The target is an RNA-binding S4 domain-containing protein from Paracoccus.

Target sequence: MVETIRLDRWLCHARVFKTRSLAADRIAAGGIRVNGVPCRKPGQELRPGDVVTAAVPGGVRSLRMRAPGARRGPPAEARLLYDDLDAPAGDGAPAAPWPDEDED

Starting minibinder sequence: GAERFLRRIRELFEFFMRRWAEYFEETGDPEGFIRRFTRFSRRLREVLRRRERRRRRRLPEEDVEELYRFMWEYYSRAFERALRRRERRLRQ

The predicted pose of the binder on its target:
Amino acid sequence: MVETIRLDRWLCHARVFKTRSLAADRIAAGGIRVNGVPCRKPGQELRPGDVVTAAVPGGVRSLRMRAPGARRGPPAEARLLYDDLDAPAGDGAPAAPWPDEDED
Amino acid sequence: GAERFLRRIRELFEFFMRRWAEYFEETGDPEGFIRRFTRFSRRLREVLRRRERRRRRRLPEEDVEELYRFMWEYYSRAFERALRRRERRLRQ
């Protein structure tokens, strides 16, 4: 039996959102993808290995679920629930030539 | 100024997104596509912070929000197109 958890609850446990209600609102508004596919169901079941992508203030977070977690704990506990795909992977992508700060 | 800088960021994003979508379509590696989009978004945040410190002023908040909204929407469409193309190939 695969351990599953509702998307809205997991986003709260993982500390992506402060509350389950905020997570549910963002899901319904279209700010969440599961395995690259839009998801508007707060009760969508997640399994270990699923990749959740969330639009948050100032950017995007992509997290591969490891475990559902028992609760919304402190940050160190929450980080055990996922692999952060934002971490360097050493994939050798060319350095982006970020535009220099031209000043008018 | 700010408008030219943000426009160039959009162009850079579109350039990389097209190549990342091609990679996903060829390899079937959705996580790799997701990771590249995510890394771009994080690096952009760092670039914006560095520019703000250097120039001692912020880009207009609504323009930055619009840029992230554009990136999110573009990413969504590019991912869906690439997924559809790969699914069509696998069915044949």
């Amino acid at each position: 039996m695969v351990e599953t958890i509702r998307l809205d609850r997991w986003l709260c446990h993982a500390r992506v959102f402060k509350t389950r209600s905020l997570a549910a609102d963002r899901i319904a508004a279209g700010g969440i993808r599961v395995n690259g596919v839009p998801c508007r169901k707060p009760g969508q079941e997640l399994r270990p290995g699923d990749v959740v992508t969330a639009a948050v203030p100032g950017g995007v977070r992509s997290l591969r679920m490891r475990a559902p977690g028992a609760r919304r704990g402190p940050p160190a506990e929450a980080r055990l629930l996922y692999d952060d795909l934002d971490a360097p992977a050493g994939d050798g992508a060319p350095a982006a030539p970020w535009p220099d700060e031209d000043e008018d | 100024g700010a408008e030219r800088f943000l426009r160039r960021i959009r162009e850079l994003f579109e350039f990389f997104m097209r190549r990342w979508a091609e990679y996903f379509e060829e390899t079937g590696d959705p996580e790799g596509f997701i990771r590249r989009f995510t890394r771009f978004s994080r690096r952009l945040r760092e670039v914006l912070r560095r520019r703000e410190r250097r120039r001692r002023r912020r880009l207009p908040e609504e323009d930055v929000e619009e840029l992230y909204r554009f990136m999110w929407e573009y990413y969504s469409r590019a991912f869906e197109r690439a997924l559809r193309r790969r699914e069509r190939r696998l069915r044949q």

All structures and binding effects described here are computed predictions, not experimental measurements.

## Step 1: L12F, E31Q, R51A

Judged against the starting design, which is the running best until replaced, this variant's predicted hold on the target is looser. Originally, binder Leu12 touches target Pro97 and Trp98, Glu31 forms a salt bridge with target Arg64, and Arg51 lies against target Glu101. The variant has no reliable pose, and no single mutation can be blamed.

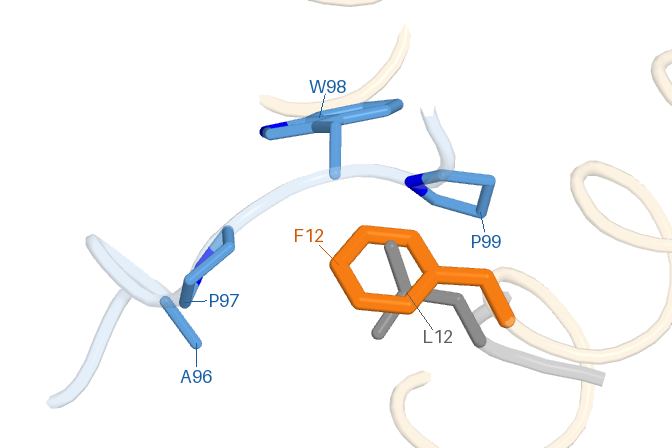
L12F near target Ala96 to Pro99, with the old side chain gray, the new one orange and target residues blue. The close-ups each come from a single predicted structure, whose polar contacts are dashed; the discussion ignores those that don't recur across predictions.

## Step 2: F5M, I34L

This variant is predicted to be a worse binder than the running best. Binder Phe5 in helix 1 rests on target Pro99, and Ile34 in helix 2 on target Val51. Both replacements stay hydrophobic, so shape may matter, but their placement is uncertain.

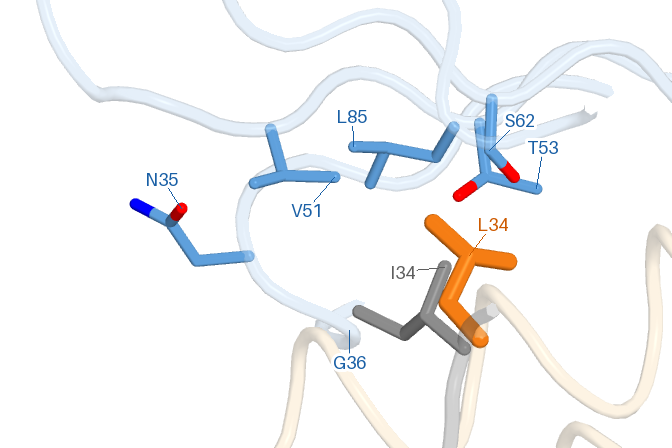
I34L laid onto the earlier design's pose, near target Val51, Thr53 and Leu85.

## Step 3: F79Y

The computed outcome of F79Y for target engagement is a loss. Binder Phe79 in helix 3 lies against target Gly36. Tyrosine adds only a hydroxyl, and without a trustworthy pose the loss goes unexplained.

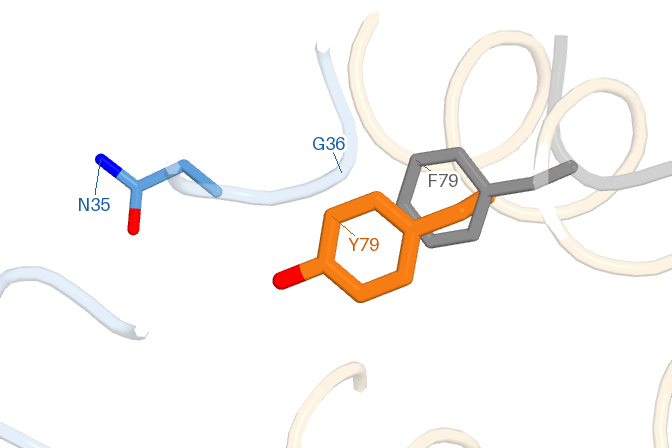
F79Y beside target Asn35 and Gly36.

## Step 4: F37W

Were the binder to take on F37W, the expected result would be weaker binding. Binder Phe37 in helix 2 makes a hydrophobic contact with target Val60. The larger indole may not fit there, though the variant cannot be placed with confidence.

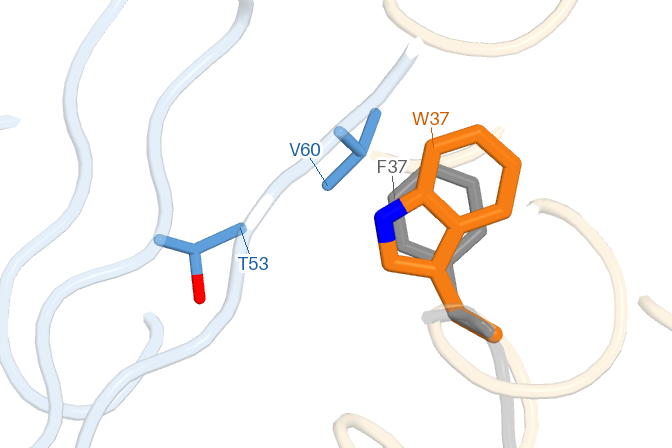
F37W beside target Thr53 and Val60.

## Step 5: R42L, R54E

Introducing R42L and R54E lowers the binder's predicted affinity. These helix 2 arginines form salt bridges with target Asp86 and Glu101, respectively. No dependable pose emerges, but leucine cannot pair with an acid, and glutamate could repel one.

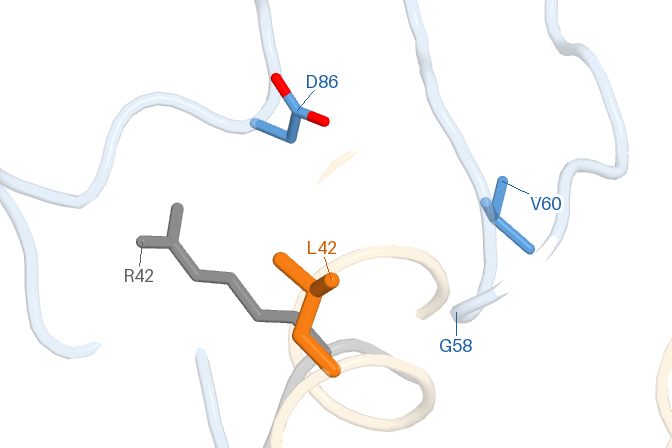
R42L near target Gly58, Val60 and Asp86.

## Step 6: I9L, E31D

Against the running best, this variant's modelled hold is looser. Binder Ile9 touches target Trp98 and Pro99, while Glu31 pairs with target Arg64. Altered branching or aspartate's shorter reach could be responsible; the pose is too uncertain to tell.

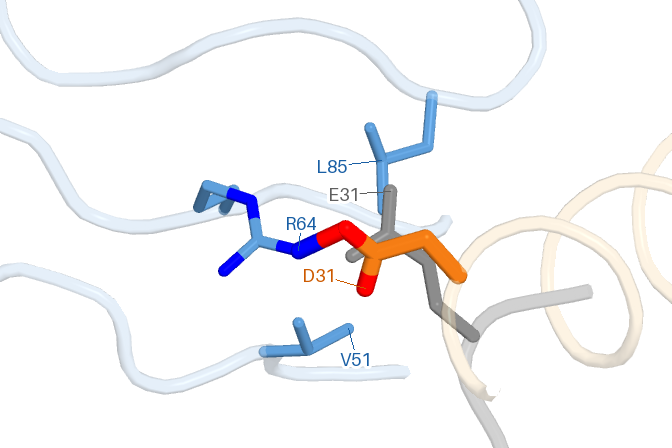
E31D near target Val51, Arg64 and Leu85.

## Step 7: F5Y, R35T

With F5Y and R35T, the design is predicted to bind worse. Binder Phe5 meets target Pro99, and Arg35 touches target Leu85 and Ala89 while sitting near the like-charged Arg64. Threonine would remove that repulsion but also shorten the side chain. The new contacts remain unresolved.

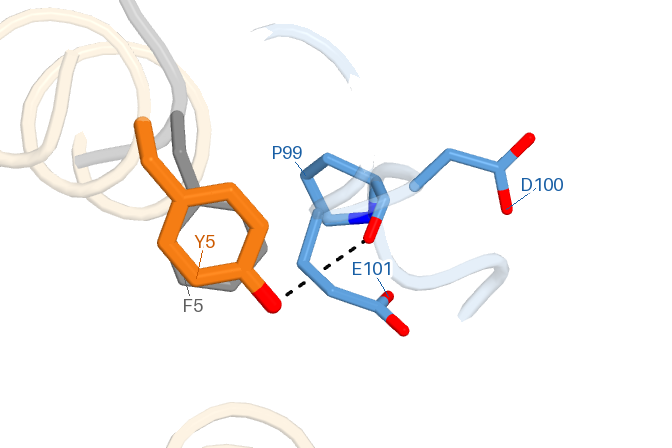
F5Y near target Pro99, Asp100 and Glu101.

## Step 8: R4N, R35W

The predicted outcome of R4N with R35W is a loss of engagement. Binder Arg4 has no lasting target contact, and the variant has no reliable pose. A second variant lacking the binder's charge near target Arg64 thus fails to help, although neither tests position 35 alone.

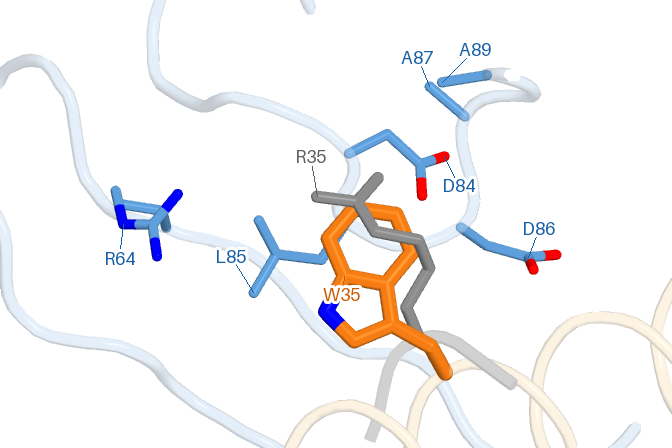
R35W near target Arg64, Leu85 and Ala89.

## Step 9: S41V, R55E

Taking on S41V and R55E improves predicted binding, and both are carried forward. In helix 2, Ser41 touches target Val60, whereas Val41 also reaches Gly59, plausibly suiting this nonpolar patch. Binder Glu55 gives up Arg55's hydrogen bond to the target Glu101 backbone. Elsewhere, binder Thr38 gains contact with target Val60, and Arg50 pairs with target Asp100. Neither mutation can be credited separately.

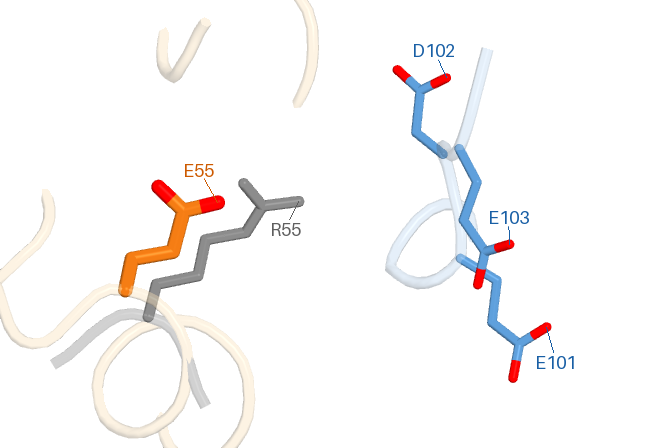
R55E near target Glu101, Asp102 and Glu103.

## Step 10: R8K, I34T, R36Q

Introducing these three mutations sharply lowers predicted affinity. In the running best, Arg8 touches target Pro99 and pairs with Asp102, Ile34 contacts target Asn35, Gly36 and Val51, and Arg36 grazes target Gly92 and Ala93. A smaller, polar residue at 34 may weaken packing, but no reliable pose supports this.

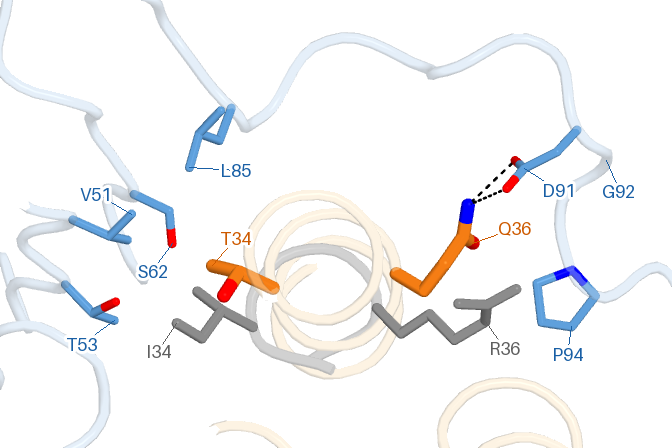
I34T and R36Q with target Val51, Leu85, Asp91 and Gly92.

## Step 11: I34Q, Y68S

Judged against the running best, this variant's computed hold is far looser. Binder Ile34, beside target Val51, again becomes polar, and Tyr68 in helix 3 loses the ring resting on target Gly58. Either could cost packing, though the new arrangement is uncertain.

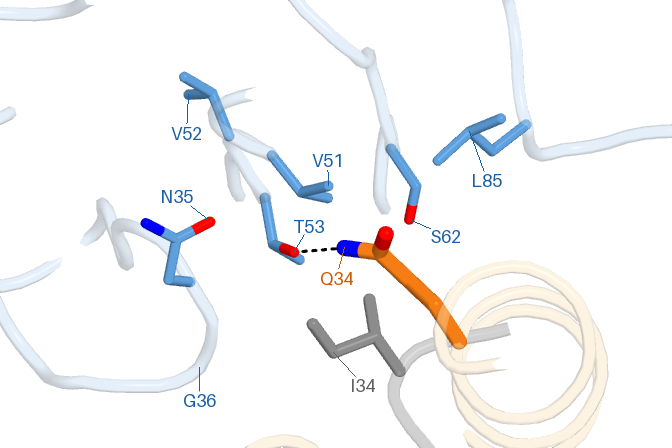
I34Q near target Asn35, Gly36 and Val51.

## Step 12: L44I

The L44I variant is predicted to be a better binder and becomes the running best. Binder Leu44 in helix 2 touches target Trp98, yet Ile44 makes no consistent contact in this model. Binder Arg35 gains contact with target Leu85, while Arg39 hydrogen-bonds to that residue's backbone and touches target Asp86. Binder Ile9 and Arg50 lose target Trp98 and Asp100, respectively. The benefit may therefore be indirect.

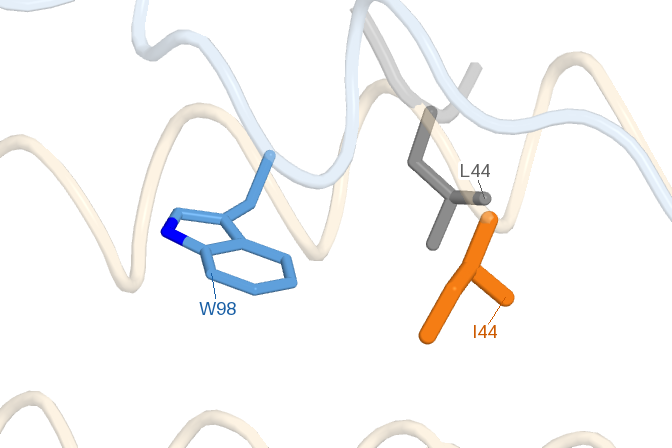
L44I beside target Trp98.

## Step 13: G32R

The computed outcome of G32R for engagement is an improvement, and it is kept. Binder Gly32 in helix 2 has no stable target contact, and Arg32 only brushes target Asp91. Binder Arg51 gains a salt bridge with target Asp102. Added positive charge near the target's acidic tail, or a steadier helix without glycine, may explain the gain.

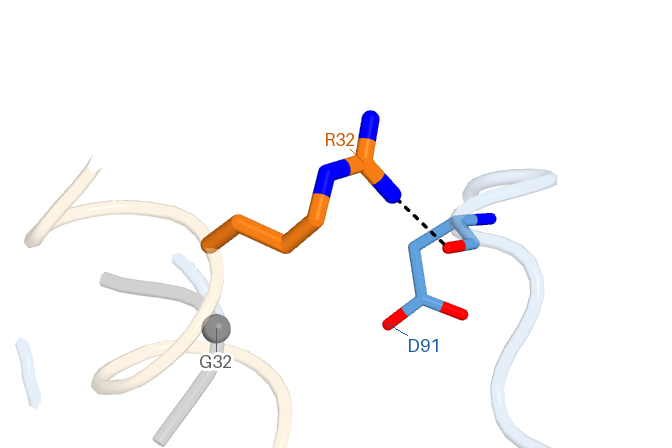
G32R near target Asp91.

## Step 14: I44L, S76N

Were the binder to adopt I44L and S76N, a large loss of binding would be expected. Binder Ile44 now touches target Trp98, as does the restored leucine. Asn76 keeps Ser76's hydrogen bond to target Arg33 and adds packing there, but binder Trp20, Glu31 and Ile34 lose target Pro94, Val51 and Asn35, respectively. Step 12 suggests the reversal contributes; asparagine's share is unknown.

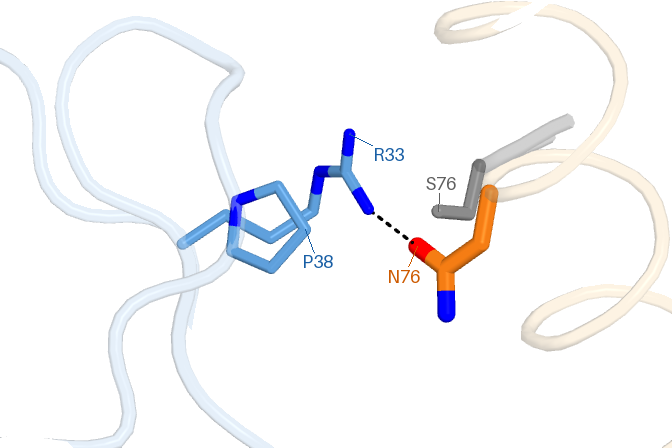
S76N near target Arg33 and Pro38.

## Step 15: R39F, E55R

Introducing R39F and E55R lowers modelled affinity. Binder Arg39 hydrogen-bonds to the target backbone at Leu85, Ala87 and Ala89 and pairs with Asp91, whereas Phe39 merely touches Ala87. Binder Arg55 replaces Glu55's like-charge approach to target Asp102 with a salt bridge to Glu103. Losing the polar network at 39 probably outweighs that gain.

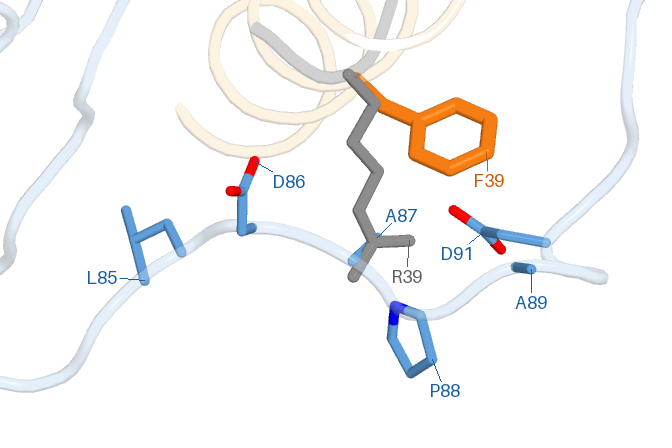
R39F alongside target Leu85 to Ala89 and Asp91.

## Step 16: L12F

Against the running best, the L12F variant's predicted hold is looser. Binder Leu12 touches target Trp98; Phe12 also reaches Pro99, but binder Ile9 loses that proline. Now tested alone, the ring appears to compete with its neighbor.

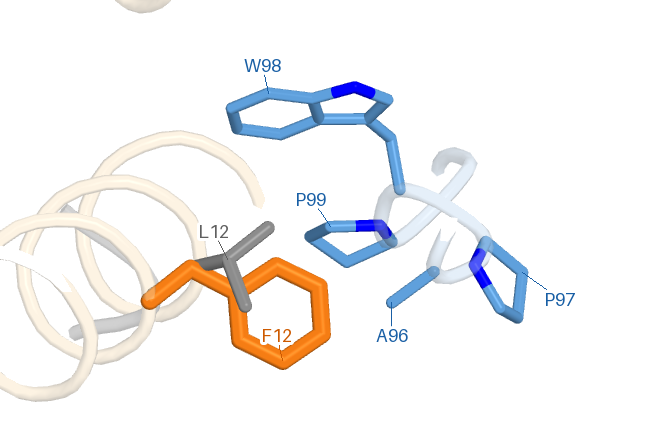
L12F beside target Ala96, Pro97, Trp98 and Pro99.

## Step 17: R39L, W72Q

This variant is predicted to be a far worse binder. Binder Trp72 in helix 3 hydrogen-bonds to the target Gly30 backbone and nestles among Gly31, Arg33, Thr53, Ala54, Ala55 and Val60. Glutamine is unlikely to fill that space, and leucine cannot reproduce binder Arg39's hydrogen bonds. No credible pose results.

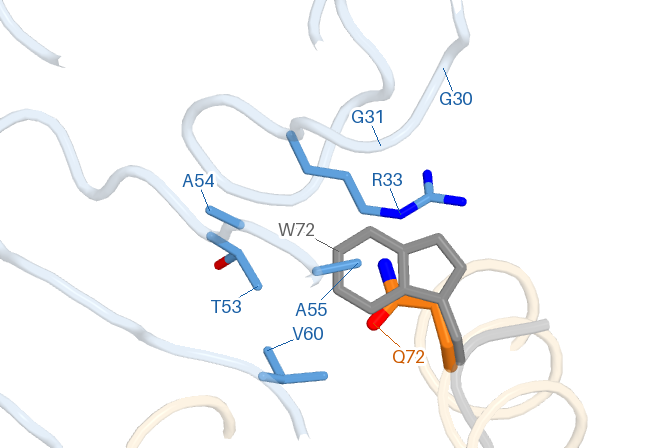
W72Q among target Gly30, Arg33, Thr53, Ala55 and Val60.

## Step 18: F40R, L83Q

The computed outcome of F40R with L83Q is a large loss. Binder Phe40 lies against target Trp98, while Arg40 only skims target Asp102 and Glu103. Gln83 loses Leu83's faint contact with target Val37. The binder shifts, gaining helix 3 contacts with target Thr53 and Asn35 but losing helix 1 contacts with Pro94 and Ala96. Lost aromatic packing is a plausible cause.

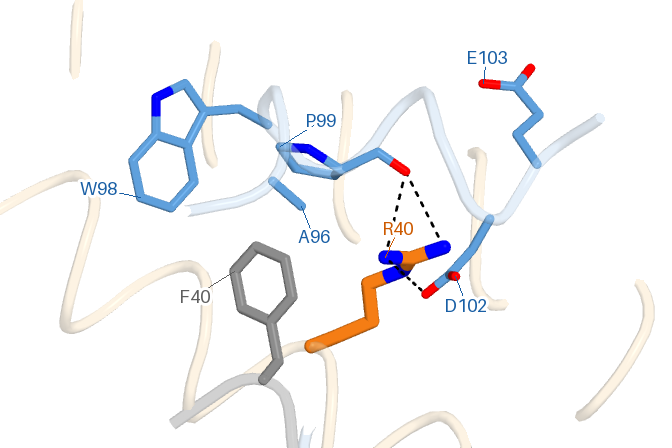
F40R near target Trp98, Asp102 and Glu103.

## Step 19: R43E, F79Y, E80D

Adopting these three mutations improves predicted binding, and all are kept. Binder positions 43 and 79 retain their contacts with target Trp98 and Gly36, respectively. Binder Glu80 touches target Pro38, whereas Asp80 forms a salt bridge with target Arg33. Binder Ile9 regains Trp98, while Glu31 and Ile34 shed some packing. The new bridge may drive the gain, since F79Y alone fares worse in step 3, but no variant isolates it.

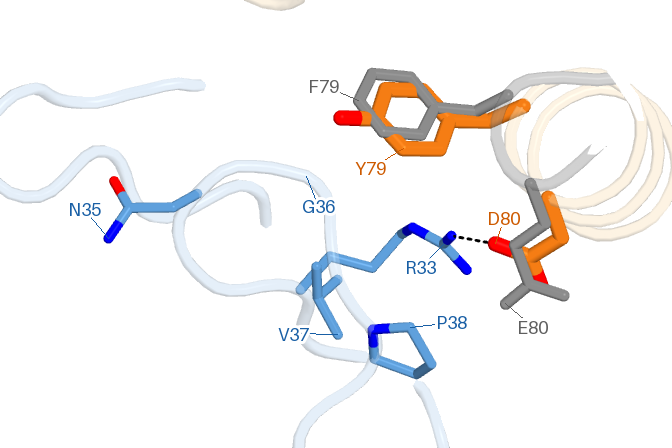
F79Y and E80D near target Arg33, Gly36 and Pro38.

## The resulting design

The best design comes from step 19 and is predicted to bind far better than the start. It carries G32R, S41V, R43E, L44I, R55E, F79Y and E80D.

Final sequence: GAERFLRRIRELFEFFMRRWAEYFEETGDPERFIRRFTRFVREIREVLRRRERRERRRLPEEDVEELYRFMWEYYSRAYDRALRRRERRLRQ

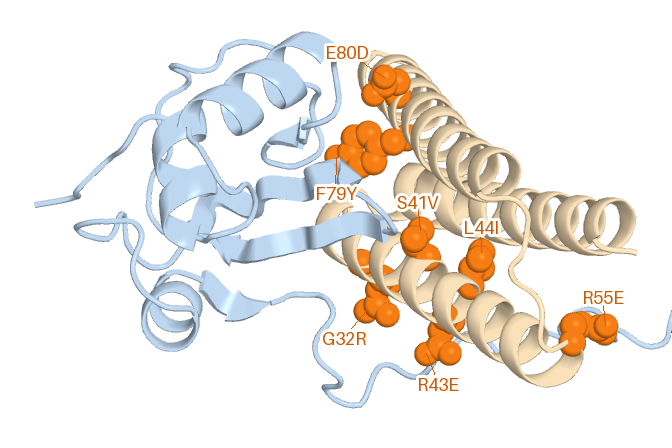
The whole final complex, with the target pale blue, the binder pale orange and side chains that differ from the start as orange spheres.

## What this target wants

On the target's folded core, the predictions favor binder Trp72 in the patch around target Thr53 to Ala55, Phe37 and Val41 against target Val60, and Ile34 against target Val51. Polar partners surround these: binder Glu31 for target Arg64, and binder Ser76 and Asp80 for target Arg33.

Along the target's tail, they favor binder arginines at 39 for backbone hydrogen bonds, at 42 and 54 for target Asp86 and Glu101, and at 32 in place of glycine. Target Trp98 and Pro99 are best served by a hydrophobic cradle of binder Phe5, Ile9, Leu12, Phe40 and Ile44.

The predictions disfavor the bulkier Phe12 and Trp37 in the binder. They also disfavor variants with polar replacements at 34, 40, 68 or 72, or without Glu31 or the arginines at 39, 42 and 54, although that evidence comes only from combined mutations.